Single substitutions in a minibinder against a Bacteroidota phosphotyrosine protein phosphatase

The target is a phosphotyrosine protein phosphatase from Bacteroidota, possibly one domain of a longer protein. Its site combines helices, strands and a loop, with acidic side chains lying beside nonpolar patches. The binder is a 63-residue minibinder that meets this surface with two helices. All binding outcomes here are judged from predicted structures, so both structures and outcomes are computed rather than measured.

Target sequence: MKVKVLFVCLGNICRSPGAEAVFREKLKKHHLEKDVEVDSAGTSGFHEGEAADSRMILHAKRRGYSVTSTAREIMPGDLDTFDMIVAMDANNYQHLMGITKNPTQKNKVVMMTDFSEIYDGDVPDPYYGGSLGFDKVLDILEESSEGLIDEIKDLYSAKFK

Starting binder: MSEEERERTERVIRRAARMMEKAEERIRQAAAEGPGGRKEAELYRLQLENIMNRLAAFLAARQ

The predicted pose of the binder on its target:
Amino acid sequence: MKVKVLFVCLGNICRSPGAEAVFREKLKKHHLEKDVEVDSAGTSGFHEGEAADSRMILHAKRRGYSVTSTAREIMPGDLDTFDMIVAMDANNYQHLMGITKNPTQKNKVVMMTDFSEIYDGDVPDPYYGGSLGFDKVLDILEESSEGLIDEIKDLYSAKFK
Amino acid sequence: MSEEERERTERVIRRAARMMEKAEERIRQAAAEGPGGRKEAELYRLQLENIMNRLAAFLAARQ
Repeated sequence: MKVKVLFVCLGNICRSPGAEAVFREKLKKHHLEKDVEVDSAGTSGFHEGEAADSRMILHAKRRGYSVTSTAREIMPGDLDTFDMIVAMDANNYQHLMGITKNPTQKNKVVMMTDFSEIYDGDVPDPYYGGSLGFDKVLDILEESSEGLIDEIKDLYSAKFK
Repeated sequence: MSEEERERTERVIRRAARMMEKAEERIRQAAAEGPGGRKEAELYRLQLENIMNRLAAFLAARQ
């Protein structure tokens, strides 16, 4: 049985598809591809059906990550389907908590930087920034993803056997 | 409980404690801004409560 992780930002074109790509590559390095599934979604459907932002794709590719997801809005069923739902910023977190219906769903919602010993608070939205904003986002996602993998291993080790 | 399982449990507790400490600091910082930080402080209190509930659920599920 696989552990299912959903990354969530506003539009699902920058931060959450970036997180998905980074995390998927880290799962491969940790030999967890068969044990963990990953997806991403947005709190808004504004970009539904669009590829990720070309700048995020470019910056991620330069680091060896393939960003291939298509934007979608989070659905009520996602709160049941996924084991962990990872918000990129406080606004995403607030939105997610507002749509949860019970303690089980609420317990699934976490912040991306919860898993970082270096970064705290929000993964900033790079959409209106320059290229340095995309690199900063990727730095945070890389560091936080390692901590998230450690958490998943410790929380879900019984599922992997 | 095996030693491996005990160590795993301890790691989960330690990470949760660090997450809670970070949230508590954000609450203090937001509260220090006066009325303008009230909404922000309430969001971080929700986060803190969620971390605690998640840890409790993890511990309750153990055998």

The binder's first helix faces the target's acidic residues, including Glu117, Asp120, Glu151 and Asp154. Its second helix runs from target Ala90, Tyr93 and Met97 past Val110 to Leu155. Each mutant is made from, and compared with, the best design so far, called the incumbent.

After R15H, the binder is predicted to show a large loss in affinity. Binder Arg15, on the first helix, packs against target Asp150, Glu151 and Asp154 and forms salt bridges with the latter two. Histidine manages only a hydrogen bond to Glu151. Binder Met19 also loses target Phe115, while binder Arg26 gains a salt bridge to target Asp114. Shorter and mostly uncharged, histidine probably cannot span and neutralize this acidic cluster.

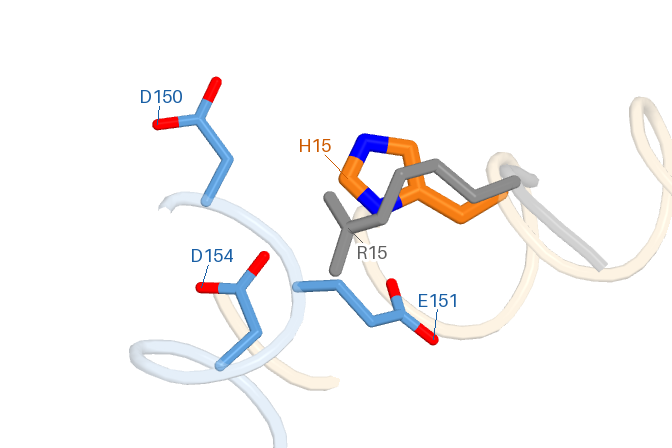
R15H beside target Asp150, Glu151 and Asp154, with the old side chain in gray, the new one in orange and target residues in blue. Throughout, dashed lines are the polar contacts of just the one model drawn; a bond that most other predictions lack is treated as absent in the text.

Swap in R18A and the binder ends up, by prediction, binding much like the incumbent. Binder Arg18, a turn further along the helix, forms a salt bridge with target Glu117, whereas alanine makes no lasting contact. Binder Asn50 also loses its hydrogen bond to the backbone of target Val109. The bridge seems dispensable, perhaps because water competes well for an isolated charge pair.

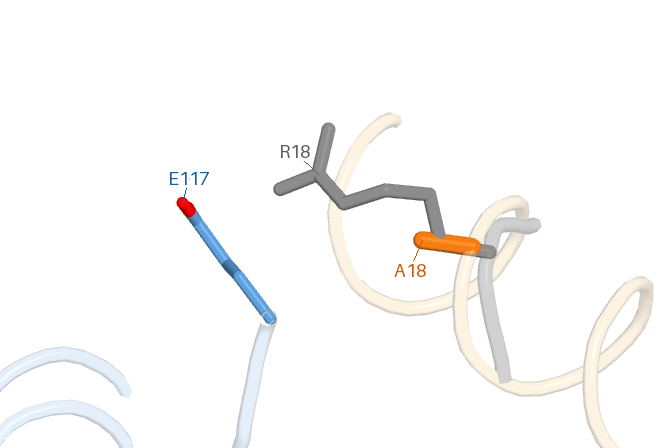
R18A and target Glu117.

As a result of V12D, predicted affinity falls sharply. Binder Val12, on the first helix, rests against target Asp154 and Leu155. The mutant cannot be placed on the target with confidence, so its contacts are unknown. A likely cause is that aspartate removes a nonpolar contact with Leu155 while bringing negative charge next to Asp154.

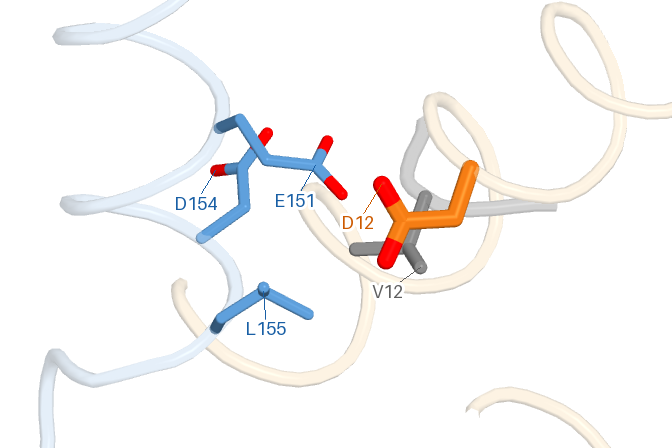
V12D laid onto the earlier design's pose, with target Glu151, Asp154 and Leu155.

One would expect the R54L mutant to bind more weakly than the incumbent. Binder Arg54, on the second helix, packs against target Val110, while leucine contacts target Leu155 instead. Binder Asn50 loses its bond to the target's Val109 backbone, binder Arg11 stops packing on target Asp154, and salt bridges around target Asp114 and Asp120 rearrange. A nonpolar contact with Leu155 apparently does not replace what the longer, charged arginine provides.

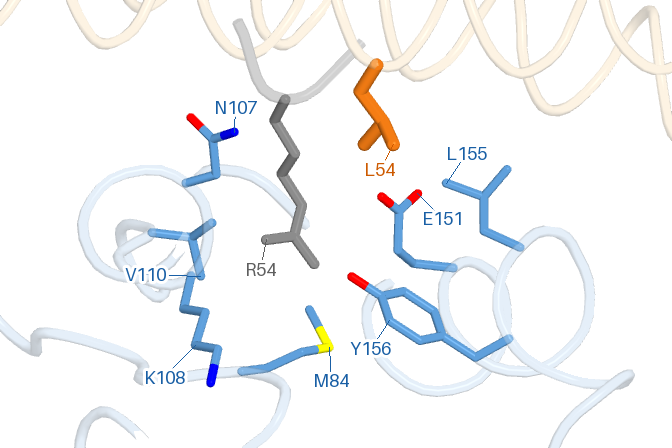
R54L among target residues including Asn107, Val110, Glu151 and Leu155.

With Q47H, affinity for the target will probably increase. Binder Gln47, in the middle of the second helix, packs against target Tyr93 and hydrogen-bonds to target Asp114. Histidine keeps both interactions and also packs against target Met111. Its flat ring plausibly fills the space better while still offering a hydrogen-bond donor to the carboxylate. This mutant becomes the incumbent, and His47 is carried forward.

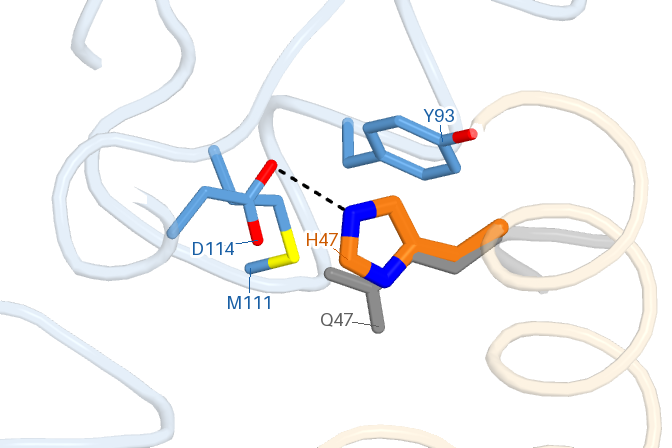
Q47H with target Tyr93, Met111 and Asp114.

Predicted binding after F58K is greatly reduced. Binder Phe58, late in the second helix, packs against target Leu155. The mutant adopts a different pose, in which the lysine lies against target Glu117 and forms a salt bridge with it. That bridge belongs to the new arrangement and is no simple addition to the old interface. The shift suggests that the nonpolar contact with Leu155 helps hold the binder in place.

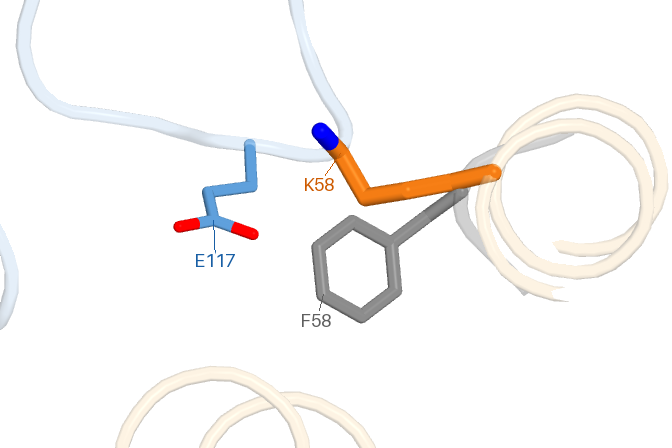
F58K and target Glu117, with the old binder laid onto the new pose.

After L43M, the binder is expected to show parity in affinity with the incumbent. Binder Leu43, on the second helix, packs against target Ala90, Tyr93 and Gln94, and methionine touches the same residues. The two side chains are nonpolar and similar in size, and the patch seems to accept either. Leu43 stays.

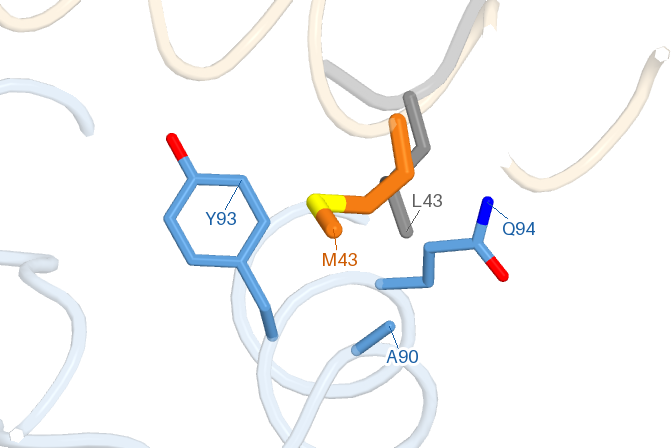
L43M against target Ala90, Tyr93 and Gln94.

Swap in R11K and the modelled binder ends up about as strong as the incumbent. Binder Arg11, on the first helix, both packs against target Asp154 and forms a salt bridge with it; lysine keeps only the packing. Nearby, binder Arg8 trades a hydrogen bond to the Asp154 backbone for contacts with target Ser157, and comes close to the like-charged target Lys161. The lost bridge may matter little because binder Arg15 also pairs with Asp154.

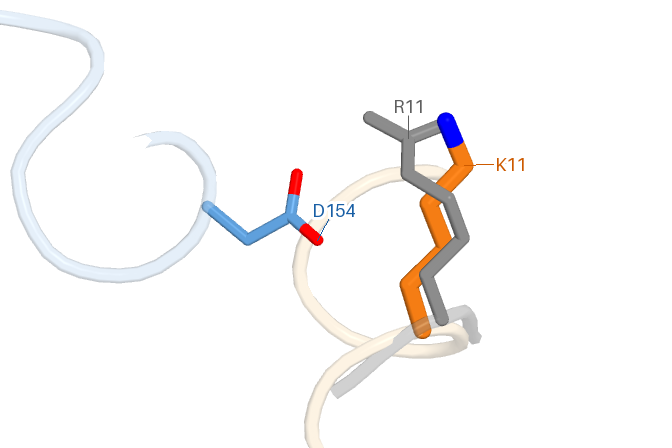
R11K beside target Asp154.

As a result of R54H, computed affinity decreases. In the current incumbent, binder Arg54 packs against target Asn107 and Val110 and hydrogen-bonds to the backbone of target Val109. Histidine gives up all of these and contacts target Leu155, just as leucine does. Since an aliphatic and a polar ring replacement behave alike, the position probably depends on arginine's reach, possibly together with its charge.

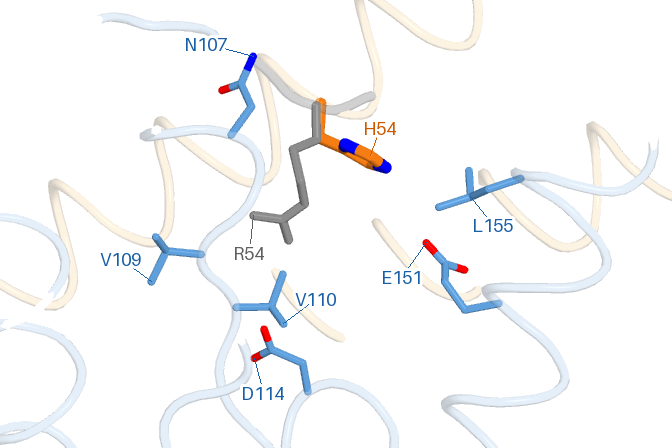
R54H among target residues including Asn107, Val109, Val110 and Leu155.

One would expect the F58Y mutant to bind about as tightly as the incumbent. Tyrosine packs against target Leu155 as the binder's phenylalanine does. On the first helix, binder Arg8 gains contact with target Ser157 and loses its bond to the target's Asp154 backbone, and binder Arg15 stops packing on target Asp150. Taken with the lysine mutant, this suggests that the ring's nonpolar face is what counts and that an added hydroxyl is tolerated. Phe58 stays.

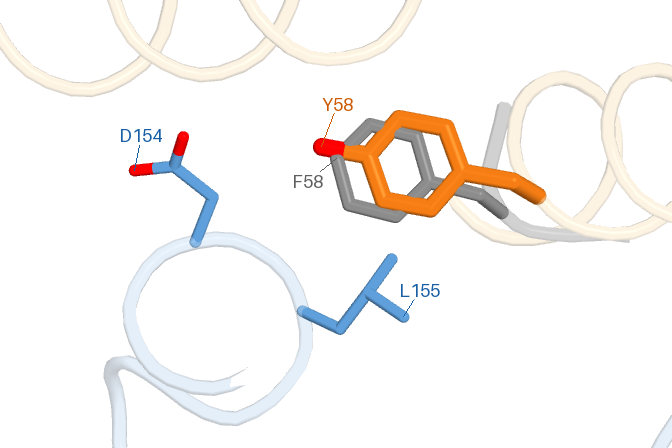
F58Y with target Asp154 and Leu155.

With N50H, affinity for the target will probably decrease. Binder Asn50, on the second helix, hydrogen-bonds to the backbone of target Lys106 and Val109. Histidine replaces these bonds with packing against target Met97 and Lys106, and binder Arg8 loses its bond to the target's Asp154 backbone. Backbone groups have little freedom to adjust, so the small amide likely meets a geometry that the bulkier ring cannot. An amide-to-histidine change thus has opposite predicted effects on neighboring turns of one helix.

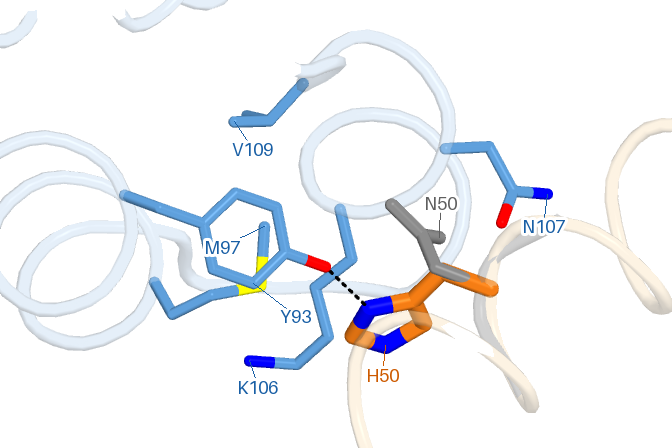
N50H with target Tyr93, Met97, Lys106, Asn107 and Val109.

Predicted binding after K39R is essentially unchanged. Binder Lys39, early in the second helix, only grazes target Gln94. Arginine hydrogen-bonds to target Asn91 and Gln94, and binder Arg8 gains a hydrogen bond to target Ser157. The extra bonds bring no clear benefit, perhaps because groups at the rim of an interface are already well satisfied by water. Lys39 stays.

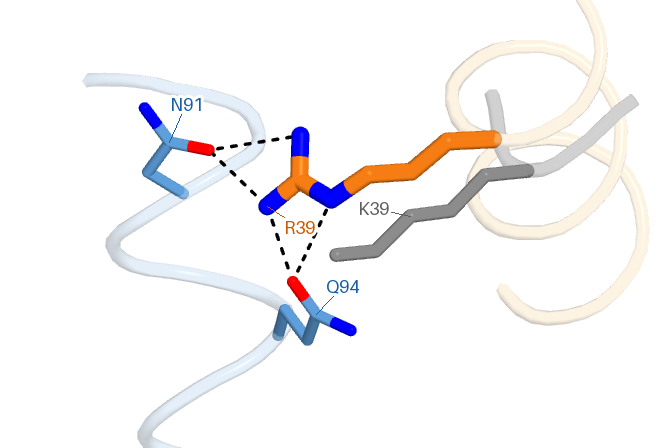
K39R near target Asn91 and Gln94.

After K39E, the binder is predicted to remain on a par with the incumbent. The glancing contact of binder Lys39 with target Gln94 disappears, and glutamate finds no steady partner. As neither added hydrogen bonds nor a reversed charge shifts the outcome, this position appears to contribute little.

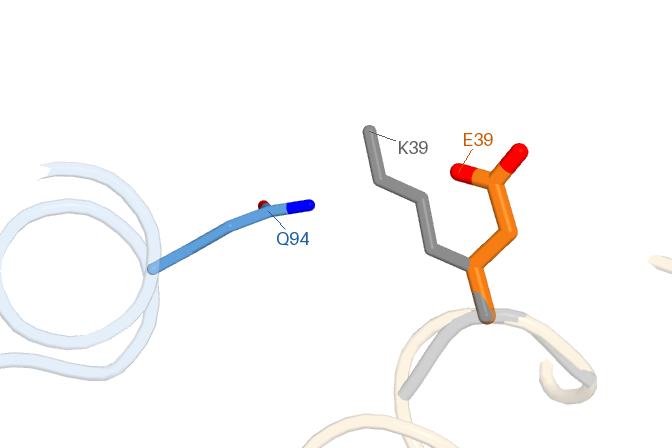
K39E near target Gln94.

Swap in L43I and the design ends up a stronger binder, according to the prediction. Binder Ile43 keeps leucine's packing against target Ala90 and Gln94 but no longer touches target Tyr93. The adjacent binder Tyr44 gains a hydrogen bond to target Asp122, while binder Arg54 loses its bond to the target's Val109 backbone. These contacts alone do not explain the gain. Isoleucine branches closer to the backbone than leucine, and methionine is unbranched, so its shape may let the helix settle differently. The mutant becomes the incumbent, carrying both Ile43 and His47.

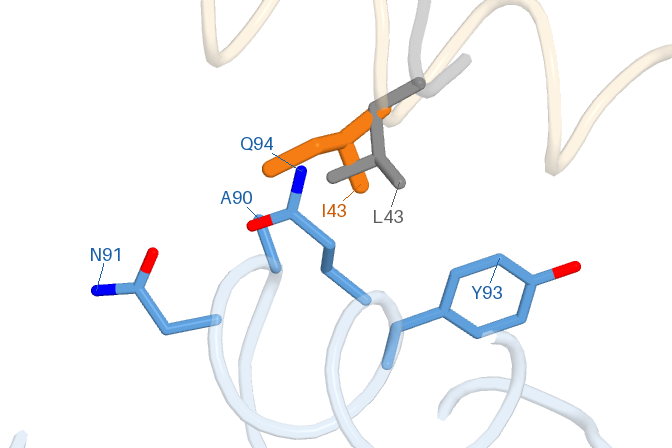
L43I with target Ala90, Asn91, Tyr93 and Gln94.

As a result of R26H, predicted affinity holds. In this incumbent, binder Arg26, late in the first helix, packs against target Gly121 without its original salt bridge to target Asp120. Histidine makes the same contact. Binder Tyr44 adds packing on target Ala90 and hydrogen bonds to the backbone of target Gly121 and Asp122, with no evident net benefit. Positive charge seems unnecessary at position 26, and the substitution is not carried forward.

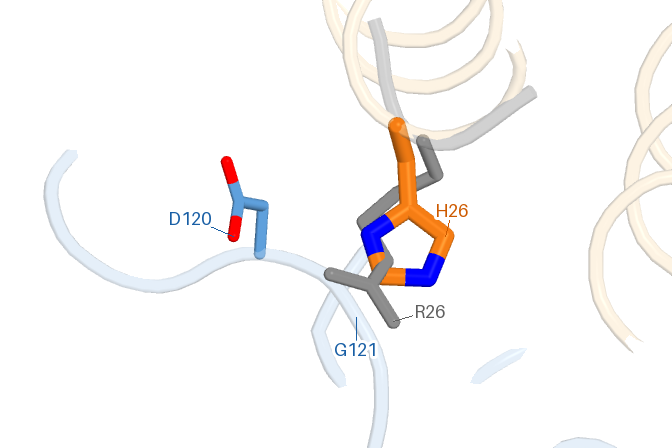
R26H beside target Asp120 and Gly121.

One would expect the E25R mutant to bind about as well as the incumbent. Binder Glu25, on the first helix, has no persistent contact with the target. Arginine forms a salt bridge with target Asp120, and binder Tyr44 gains a hydrogen bond to the backbone of target Gly121. As with the bridge to target Glu117, a charge pair along this loop appears to be worth little. Glu25 stays.

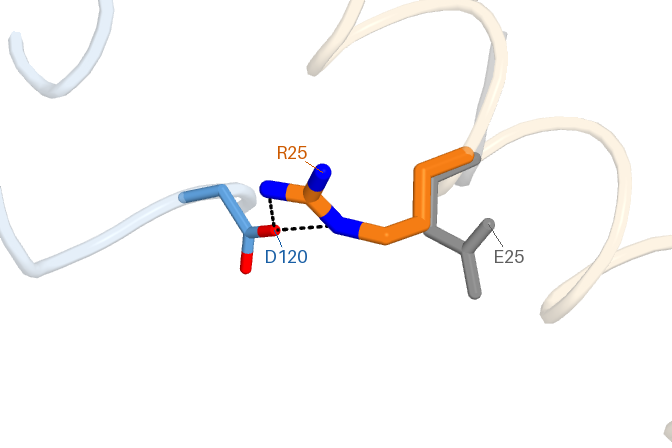
E25R and target Asp120.

The best design overall is L43I+Q47H. It is predicted to bind far better than the starting binder, and its interface is modelled with confidence.

Final binder: MSEEERERTERVIRRAARMMEKAEERIRQAAAEGPGGRKEAEIYRLHLENIMNRLAAFLAARQ

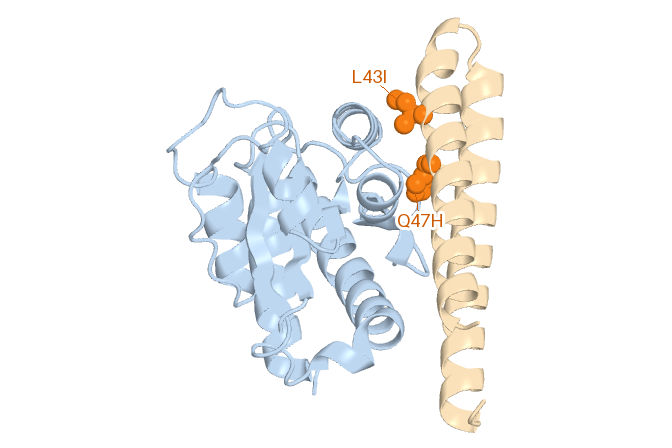
The final complex, with the target in pale blue, the binder in pale orange and the substituted side chains Ile43 and His47 as orange spheres.

On the binder's first helix, the predictions favor a long, positive side chain at position 15, where arginine bridges target Glu151 and Asp154, and a nonpolar one such as valine at position 12, against target Leu155. On the second helix they favor isoleucine at 43 against target Ala90 and Gln94, and histidine at 47 among target Tyr93, Met111 and Asp114. They also favor asparagine at 50 for bonding to the target backbone, arginine at 54 reaching target Asn107, Val110 and, in the final model, Glu151, and an aromatic ring at 58 against Leu155.

The changes to avoid, by these predictions, are aspartate at binder position 12, lysine at 58, shorter side chains in place of Arg15 or Arg54, and a bulkier ring in place of Asn50. Binder positions 11, 18, 25, 26 and 39 tolerate the substitutions tried, and extra salt bridges or hydrogen bonds at the rim bring no clear predicted gain.